Scientist: The target is a DUF6922 domain-containing protein from a Patescibacteria bacterium: MNVVPSKFQPLFPSSNIQNLDIQGDKNYIIQTLLKNSTLDGWKWMLETYSNEDVSAVLKTSRLLTPKDVYFWGLFLHVPQSEILCLNKDLQKTPKTSWVY

The starting minibinder is: MSPAEKIKKAYERALEEFGSEELAVGVAALALLDAVDEDEELVDEVLEEIKREDKRIYRLLKAAREILKEKKGEVTVEELWKEVKERIKEEEEQ

In silico complex, binder last:
Amino acid sequence: MNVVPSKFQPLFPSSNIQNLDIQGDKNYIIQTLLKNSTLDGWKWMLETYSNEDVSAVLKTSRLLTPKDVYFWGLFLHVPQSEILCLNKDLQKTPKTSWVY
Amino acid sequence: MSPAEKIKKAYERALEEFGSEELAVGVAALALLDAVDEDEELVDEVLEEIKREDKRIYRLLKAAREILKEKKGEVTVEELWKEVKERIKEEEEQ
Repeated sequence: MNVVPSKFQPLFPSSNIQNLDIQGDKNYIIQTLLKNSTLDGWKWMLETYSNEDVSAVLKTSRLLTPKDVYFWGLFLHVPQSEILCLNKDLQKTPKTSWVY
Repeated sequence: MSPAEKIKKAYERALEEFGSEELAVGVAALALLDAVDEDEELVDEVLEEIKREDKRIYRLLKAAREILKEKKGEVTVEELWKEVKERIKEEEEQ
């Protein structure tokens, strides 16, 4: 069965990890771990997914903080210009609707 | 590039770009875990190579490794840095 190890359940407070598919839900799993994880959880992620898969999520995520993005950009050697949350030219529509 | 060189570079880049020992130790610790996957002899070799080039980075990463082993990796970067600082402070007081 292709599931996230049970020890990592606390890192997924909104999901039962027994229902997650490592391949089918990889972008959700990666984004969750990039945002908030222990070092052991990050080690598992890096062993499970390619750097290309992790970098793709890093580049497109709207949920990561600048600290998270800087850390992962350094670790994965991803230029800041390619990361959506750091480059407003890549963002077509600001989320201004909630300010009404 | 050797694992030790990669780890040292990650530490130095984080420190130079952001002035953050917390980030630097975190990035370097993750790189160490990624490079040497459960081979204690290989971890020891990497740390000894780092020690020959930079004793401060060595002391920080040795402490981080010990903490990660004790907690089985169940620490965040912030928690790891706090405990690393405490261990280094204790060593300086001896």

Colleague: Every structure and change in binding here is computed, not measured.

Scientist: The first round changes the binder's Arg13 to Leu, Glu17 to Trp and Gly73 to Gln. Is this variant a poorer binder than the starting design?

Colleague: Yes, it is predicted to be far poorer, with no reliable placement on the target. Originally, Arg13 rests against the target's Leu74, Glu17 has no steady partner, and Gly73 forms a backbone hydrogen bond with the target's Asp40. That loop may need glycine's flexibility, but the mutations cannot be separated.

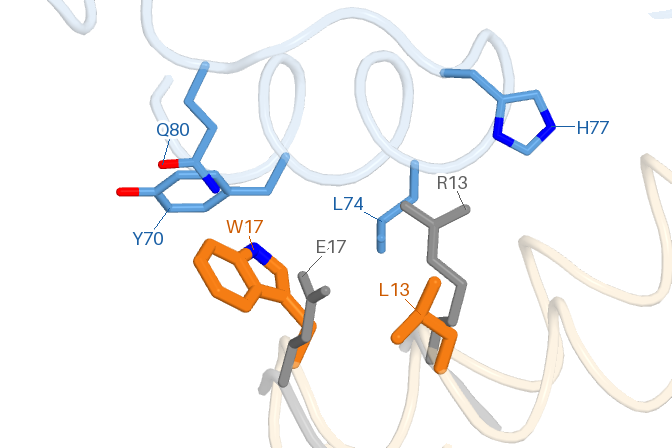
Arg13 to Leu and Glu17 to Trp, overlaid on the earlier pose near target Tyr70 and Leu74, with old side chains gray, new ones orange and target residues blue. Each close-up shows one of several predicted models, with close polar atoms joined by dashes; only those that persist from model to model count as bonds in the text.

Scientist: With binder Leu23 to Tyr, Leu30 to Phe and Val84 to Ile, is binding stronger or weaker?

Colleague: Neither; it is predicted to be comparable. Phe30 occupies the same hydrophobic pocket as leucine, lined by the target's Leu39, Trp42, Leu46, Phe71, Trp72 and Phe75. Tyr23 trades target Phe71 for a hydrogen bond to the backbone of Lys67, which loses its salt bridge with binder Glu22. Position 84 stays out of the interface.

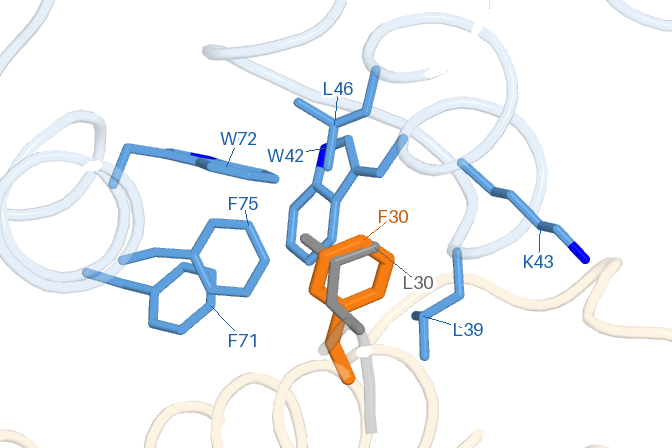
Leu30 to Phe among target Leu39, Trp42, Phe71 and Phe75.

Scientist: Would binder Leu33 to Asp, Gly73 to Tyr and Val75 to His outcompete the running best?

Colleague: No, it is predicted to lose badly, with no dependable docking. Leu33 normally lies against the target's Leu39 and Lys43, while Gly73 and Val75 make backbone hydrogen bonds with the target's Asp40 and Leu39. A charge beside Leu39 or a distorted loop could be responsible.

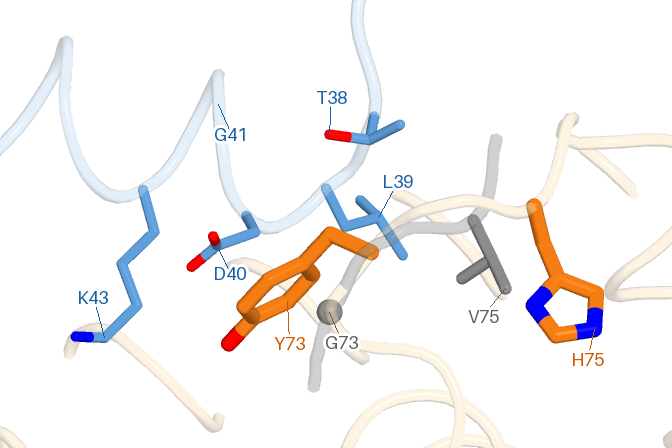
Gly73 to Tyr and Val75 to His, overlaid on the earlier pose beside target Leu39 and Asp40.

Scientist: What is the impact of binder Phe18 to Tyr, Gly26 to Ser and Thr76 to Val?

Colleague: Strongly negative, most likely, with no convincing complex predicted. Phe18 ordinarily covers the target's Tyr70 and Leu74, Gly26 grazes its Phe71, and Thr76 skims its Ser37 and Thr38. New hydroxyls may be awkward to bury against those nonpolar faces, though the culprit is unclear.

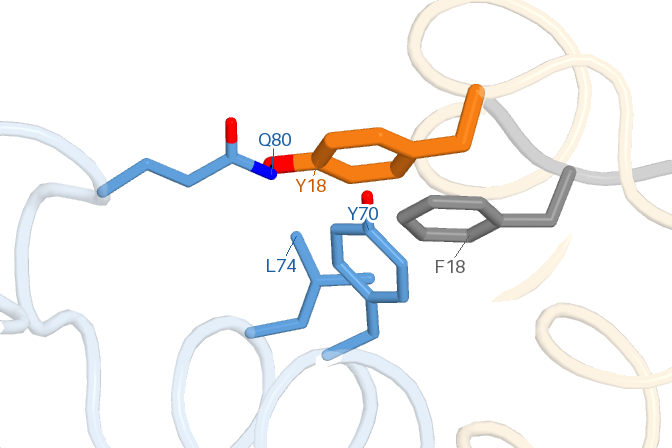
Phe18 to Tyr near target Tyr70 and Leu74.

Scientist: Are binder Glu22 to Leu and Leu80 to Thr tolerated without loss of affinity?

Colleague: No, predicted affinity falls steeply, and the binding position is uncertain. Leucine cannot keep Glu22's salt bridge with target Lys67, but that bridge also disappears in the second round without an overall penalty. Leu80 only brushes target Leu39, so threonine might instead unsettle the binder's own fold.

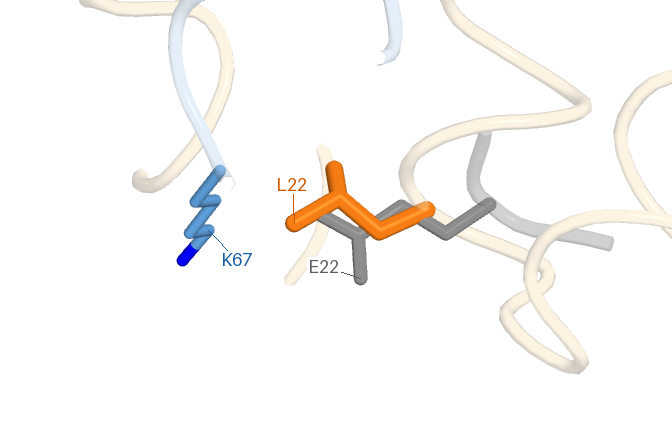
Glu22 to Leu beside target Lys67.

Scientist: Do binder Glu22 to Asp and Lys72 to Gln make a poorer binder?

Colleague: Yes, far poorer in the prediction, which finds no trustworthy arrangement. Aspartate keeps the charge that pairs with target Lys67 but has less reach and suits helices less well. Lys72 has only glancing contact with target Asp40. These contacts hardly explain so large a drop.

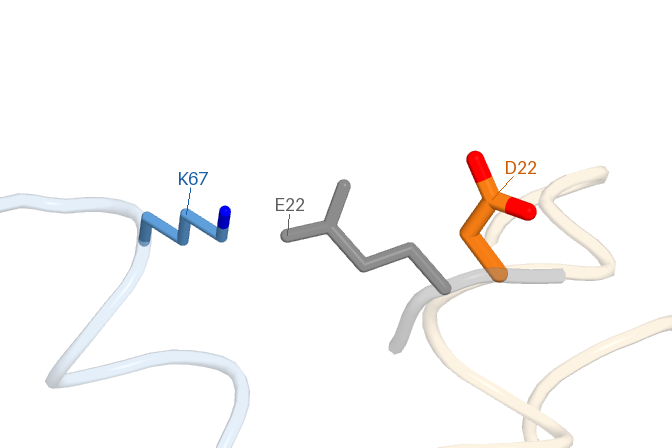
Glu22 to Asp, overlaid on the earlier pose by target Lys67.

Scientist: With binder Phe18 to Ala, Lys72 to Arg and Leu80 to Asn, is binding stronger or weaker?

Colleague: Much weaker, as modelled, without a settled binding mode. Alanine removes the ring covering target Tyr70 and Leu74, while arginine keeps the charge near target Asp40. Both variants with a polar residue at binder position 80 fare badly, hinting at a structural role for leucine, though neither isolates it.

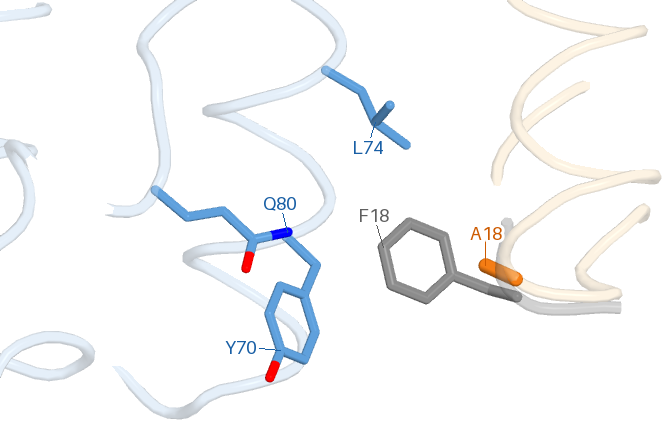
Phe18 to Ala, overlaid on the earlier pose near target Tyr70 and Leu74.

Scientist: Would binder Val75 to Ile alone outcompete the running best?

Colleague: Plausibly not; the predictions look evenly matched. Either residue bonds to target Leu39 through the backbone, so an extra side-chain carbon seems to add little. The starting design remains the running best.

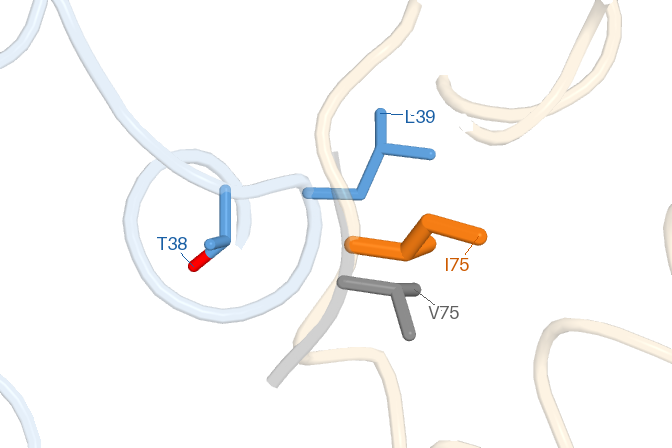
Val75 to Ile beside target Thr38 and Leu39.

Scientist: How would you describe the impact of binder Asp34 to Leu?

Colleague: Strongly positive, according to the prediction. Asp34, on the binder's second helix, has no consistent target contact, whereas leucine nestles against the target's Lys43, Leu46 and Phe75. It sits a helical turn from Leu30 and probably extends that hydrophobic patch, while removing a charge that is costly to bury. Even lysine offers a nonpolar stem to lean on. This becomes the running best.

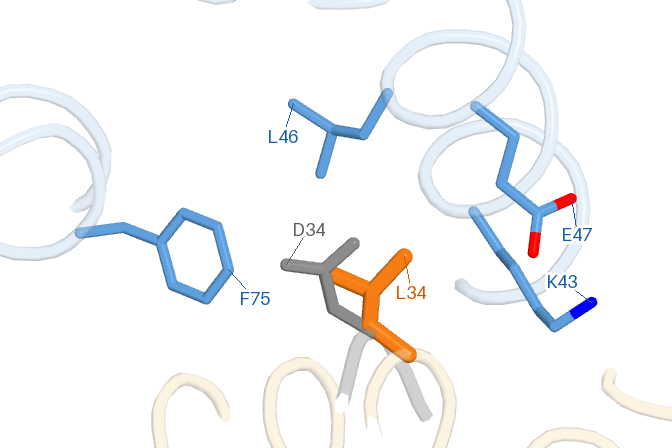
Asp34 to Leu near target Lys43, Leu46 and Phe75.

Scientist: On that background, are binder Val27 to Thr, Leu33 to Ala and Glu74 to Met tolerated?

Colleague: No, much of the predicted affinity is lost. Position 27 shifts from target Phe71 to Phe75, and Ala33 keeps target Lys43 but no longer reaches Leu39. Binder Leu30 also loses target Leu39 and Phe71. Met74 removes a like-charge pairing with target Asp40, but that apparently cannot offset the looser packing.

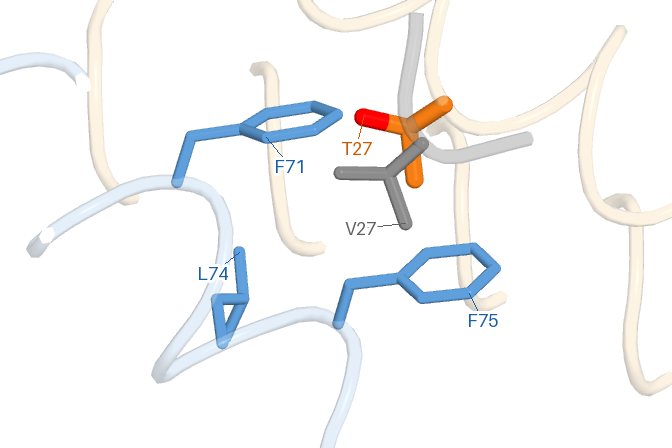
Val27 to Thr near target Phe71 and Phe75.

Scientist: Is the binder's Leu30 to Val variant poorer than the running best?

Colleague: Yes, far poorer by prediction. Valine still meets the target's Trp42, Phe71 and Phe75 but loses Leu39, Leu46 and Trp72, and binder Val77 also parts from Phe71. Since the earlier phenylalanine variant holds up, this pocket seems to need a side chain large enough to fill it.

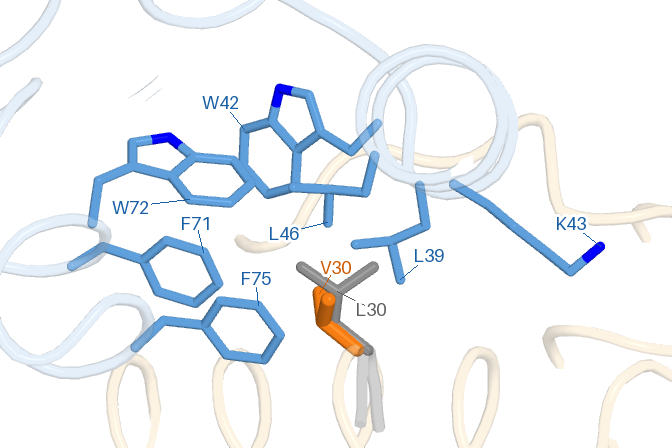
Leu30 to Val among target Leu39, Trp42, Leu46 and Trp72.

Scientist: With binder Leu23 to Phe and Leu33 to Lys, is binding stronger or weaker?

Colleague: Far weaker, the prediction says, with no credible docked structure. Leu23 normally touches target Phe71, and a ring at that position was accommodated earlier. I suspect Lys33 more, because it puts a positive charge where leucine meets target Leu39 and the already positive Lys43.

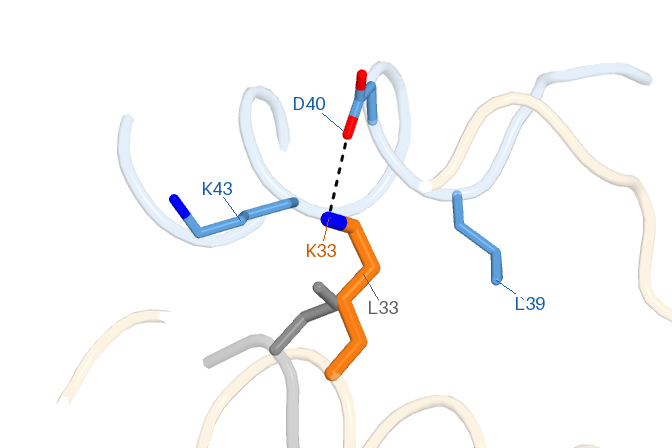
Leu33 to Lys near target Leu39 and Lys43.

Scientist: Would binder Ala14 to Ser and Leu30 to Tyr outcompete the running best?

Colleague: No, it is expected to lose heavily, and its placement is unresolved. Ala14 only skirts target Leu74, while Leu30 fills the pocket. Phenylalanine fits there, so tyrosine's added hydroxyl may be too polar or too long, although Ser14 could contribute.

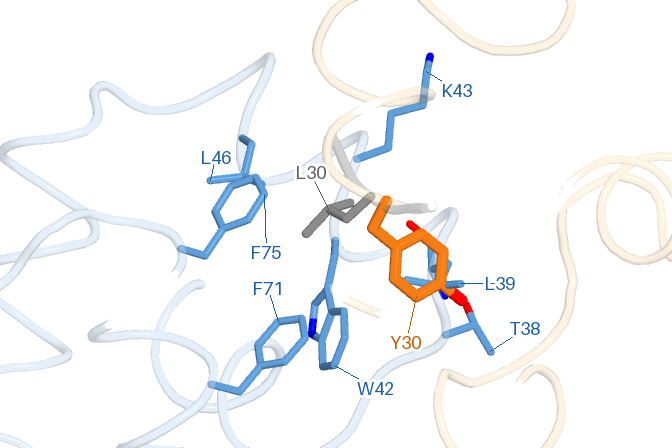
Leu30 to Tyr, overlaid on the earlier pose among target Trp42, Leu46 and Phe75.

Scientist: What is the impact of binder Arg13 to Pro and Phe18 to Lys?

Colleague: Negligible, most likely, in the prediction. Pro13 keeps target Leu74 but loses arginine's hydrogen bond to His77, and Lys18 keeps target Tyr70 but loses Leu74. Meanwhile, binder Glu17 gains a hydrogen bond to Tyr70, and binder Leu23 reaches both Tyr70 and Leu74. Those neighbors may compensate, even for proline in a helix. The Leu34 design stays the running best.

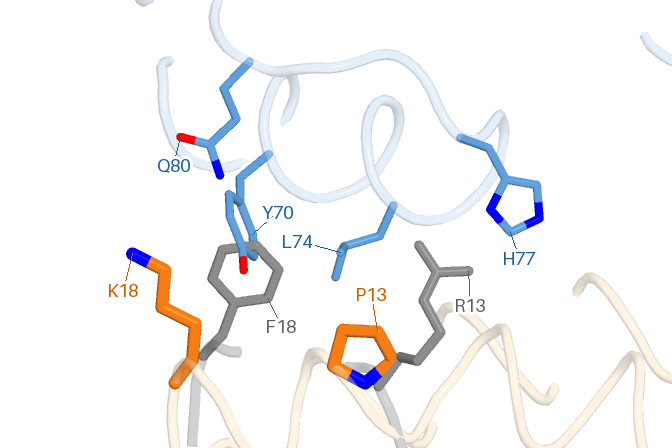
Arg13 to Pro and Phe18 to Lys near target Tyr70, Leu74 and His77.

Scientist: Are binder Val27 to Gln and Lys72 to Glu tolerated without loss of affinity?

Colleague: Yes, and predicted affinity even improves. Valine contacts target Phe71, whereas the longer glutamine lies against both Phe71 and Phe75 and hydrogen-bonds to Phe71's backbone. That polar partner may make burying the amide worthwhile. Glu72 lightly touches target Lys7 and Asp40, and binder Arg13 loses its bond to target His77. Credit cannot be divided, and both mutations join the running best.

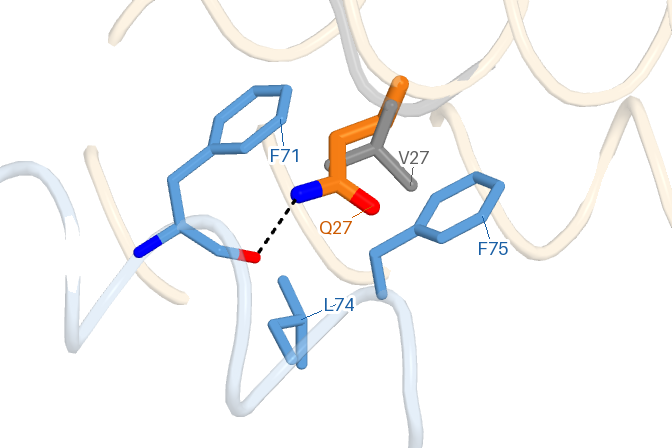
Val27 to Gln near target Phe71 and Phe75.

Scientist: Do binder Gln27 to Ala and Val75 to Leu make a poorer binder?

Colleague: Yes, a poorer one is predicted. Alanine still touches target Phe71 but gives up the hydrogen bond and Phe75. Leu75 keeps its backbone bond to target Leu39, though binder Leu33 loses contact with that residue. This fits a useful role for glutamine, without excluding a cost from Leu75.

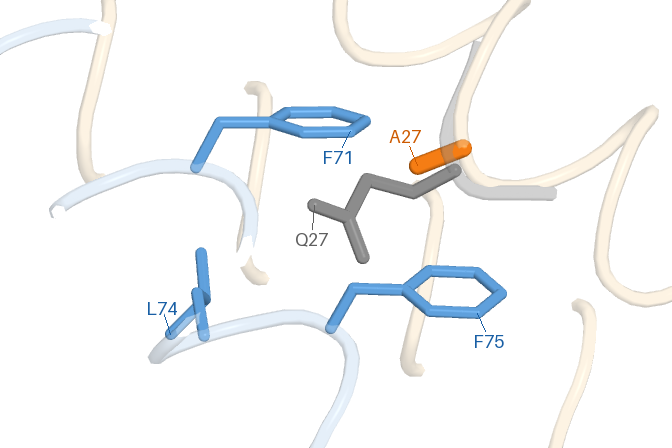
Gln27 to Ala near target Phe71 and Phe75.

Scientist: With binder Gly26 to Ala, Val43 to Ser and Val75 to Ile, is binding stronger or weaker?

Colleague: Stronger, as predicted, so all three are kept. Gly26 only grazes target Leu39 and Phe71, while alanine's methyl sits firmly against Phe71 and may also steady the helix. Position 43 has no steady target contact either way, and Ile75 keeps the backbone bond to Leu39. Isoleucine alone was neutral earlier, making Ala26 the likeliest contributor, though it is not isolated.

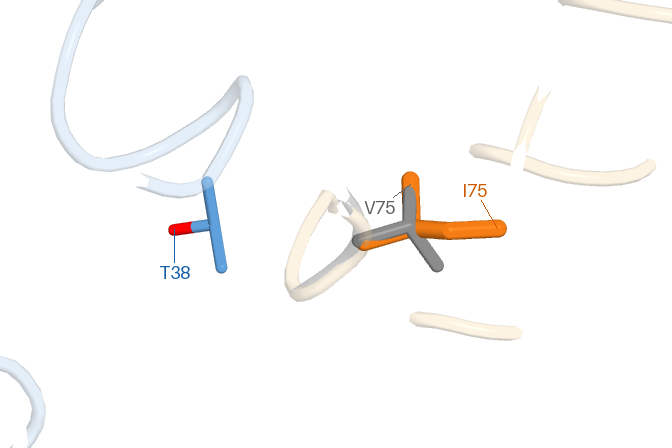
Val75 to Ile beside target Thr38.

Scientist: Which design is best overall?

Colleague: That last one, predicted to bind far better than the start, with a confidently modelled interface. It carries Gly26 to Ala, Val27 to Gln, Asp34 to Leu, Val43 to Ser, Lys72 to Glu and Val75 to Ile.

Its sequence is: MSPAEKIKKAYERALEEFGSEELAVAQAALALLLAVDEDEELSDEVLEEIKREDKRIYRLLKAAREILKEKEGEITVEELWKEVKERIKEEEEQ

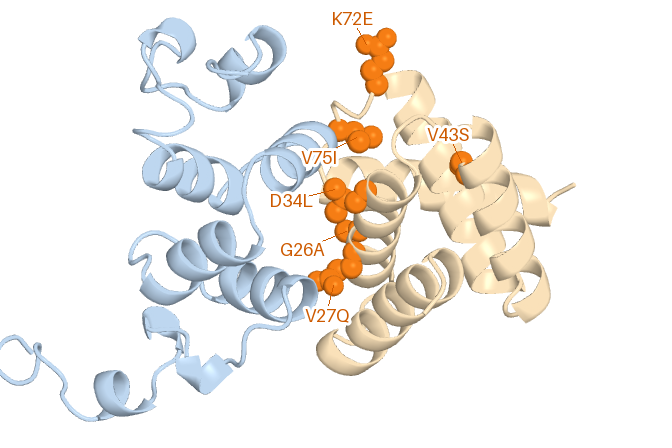
The final complex, with the target pale blue, the binder pale orange and side chains that differ from the start as orange spheres.

Scientist: What does this target want from a binder?

Colleague: The predictions favor a helix that fills the hydrophobic surface around the target's Trp42, Leu46, Phe71 and Phe75. On the binder, that means leucine or possibly phenylalanine at 30, and leucine at 33 and 34, with Leu34 the clearest single gain. The better designs also have a small nonpolar residue at 26 and a glutamine at 27 that reaches target Phe71's backbone.

Alongside, they retain binder Asp37's salt bridge with target Lys43, and the backbone bonds from binder Gly73 and Val75 or Ile75 to target Leu39 and Asp40. The first helix, facing target Tyr70 and Leu74, can accept some substitutions.

The predictions argue most clearly against shrinking binder Leu30. More tentatively, since these mutations come in combinations, they disfavor tyrosine at 30, charges at 33, bulky residues at 73, polar residues at 80 and replacing Glu22.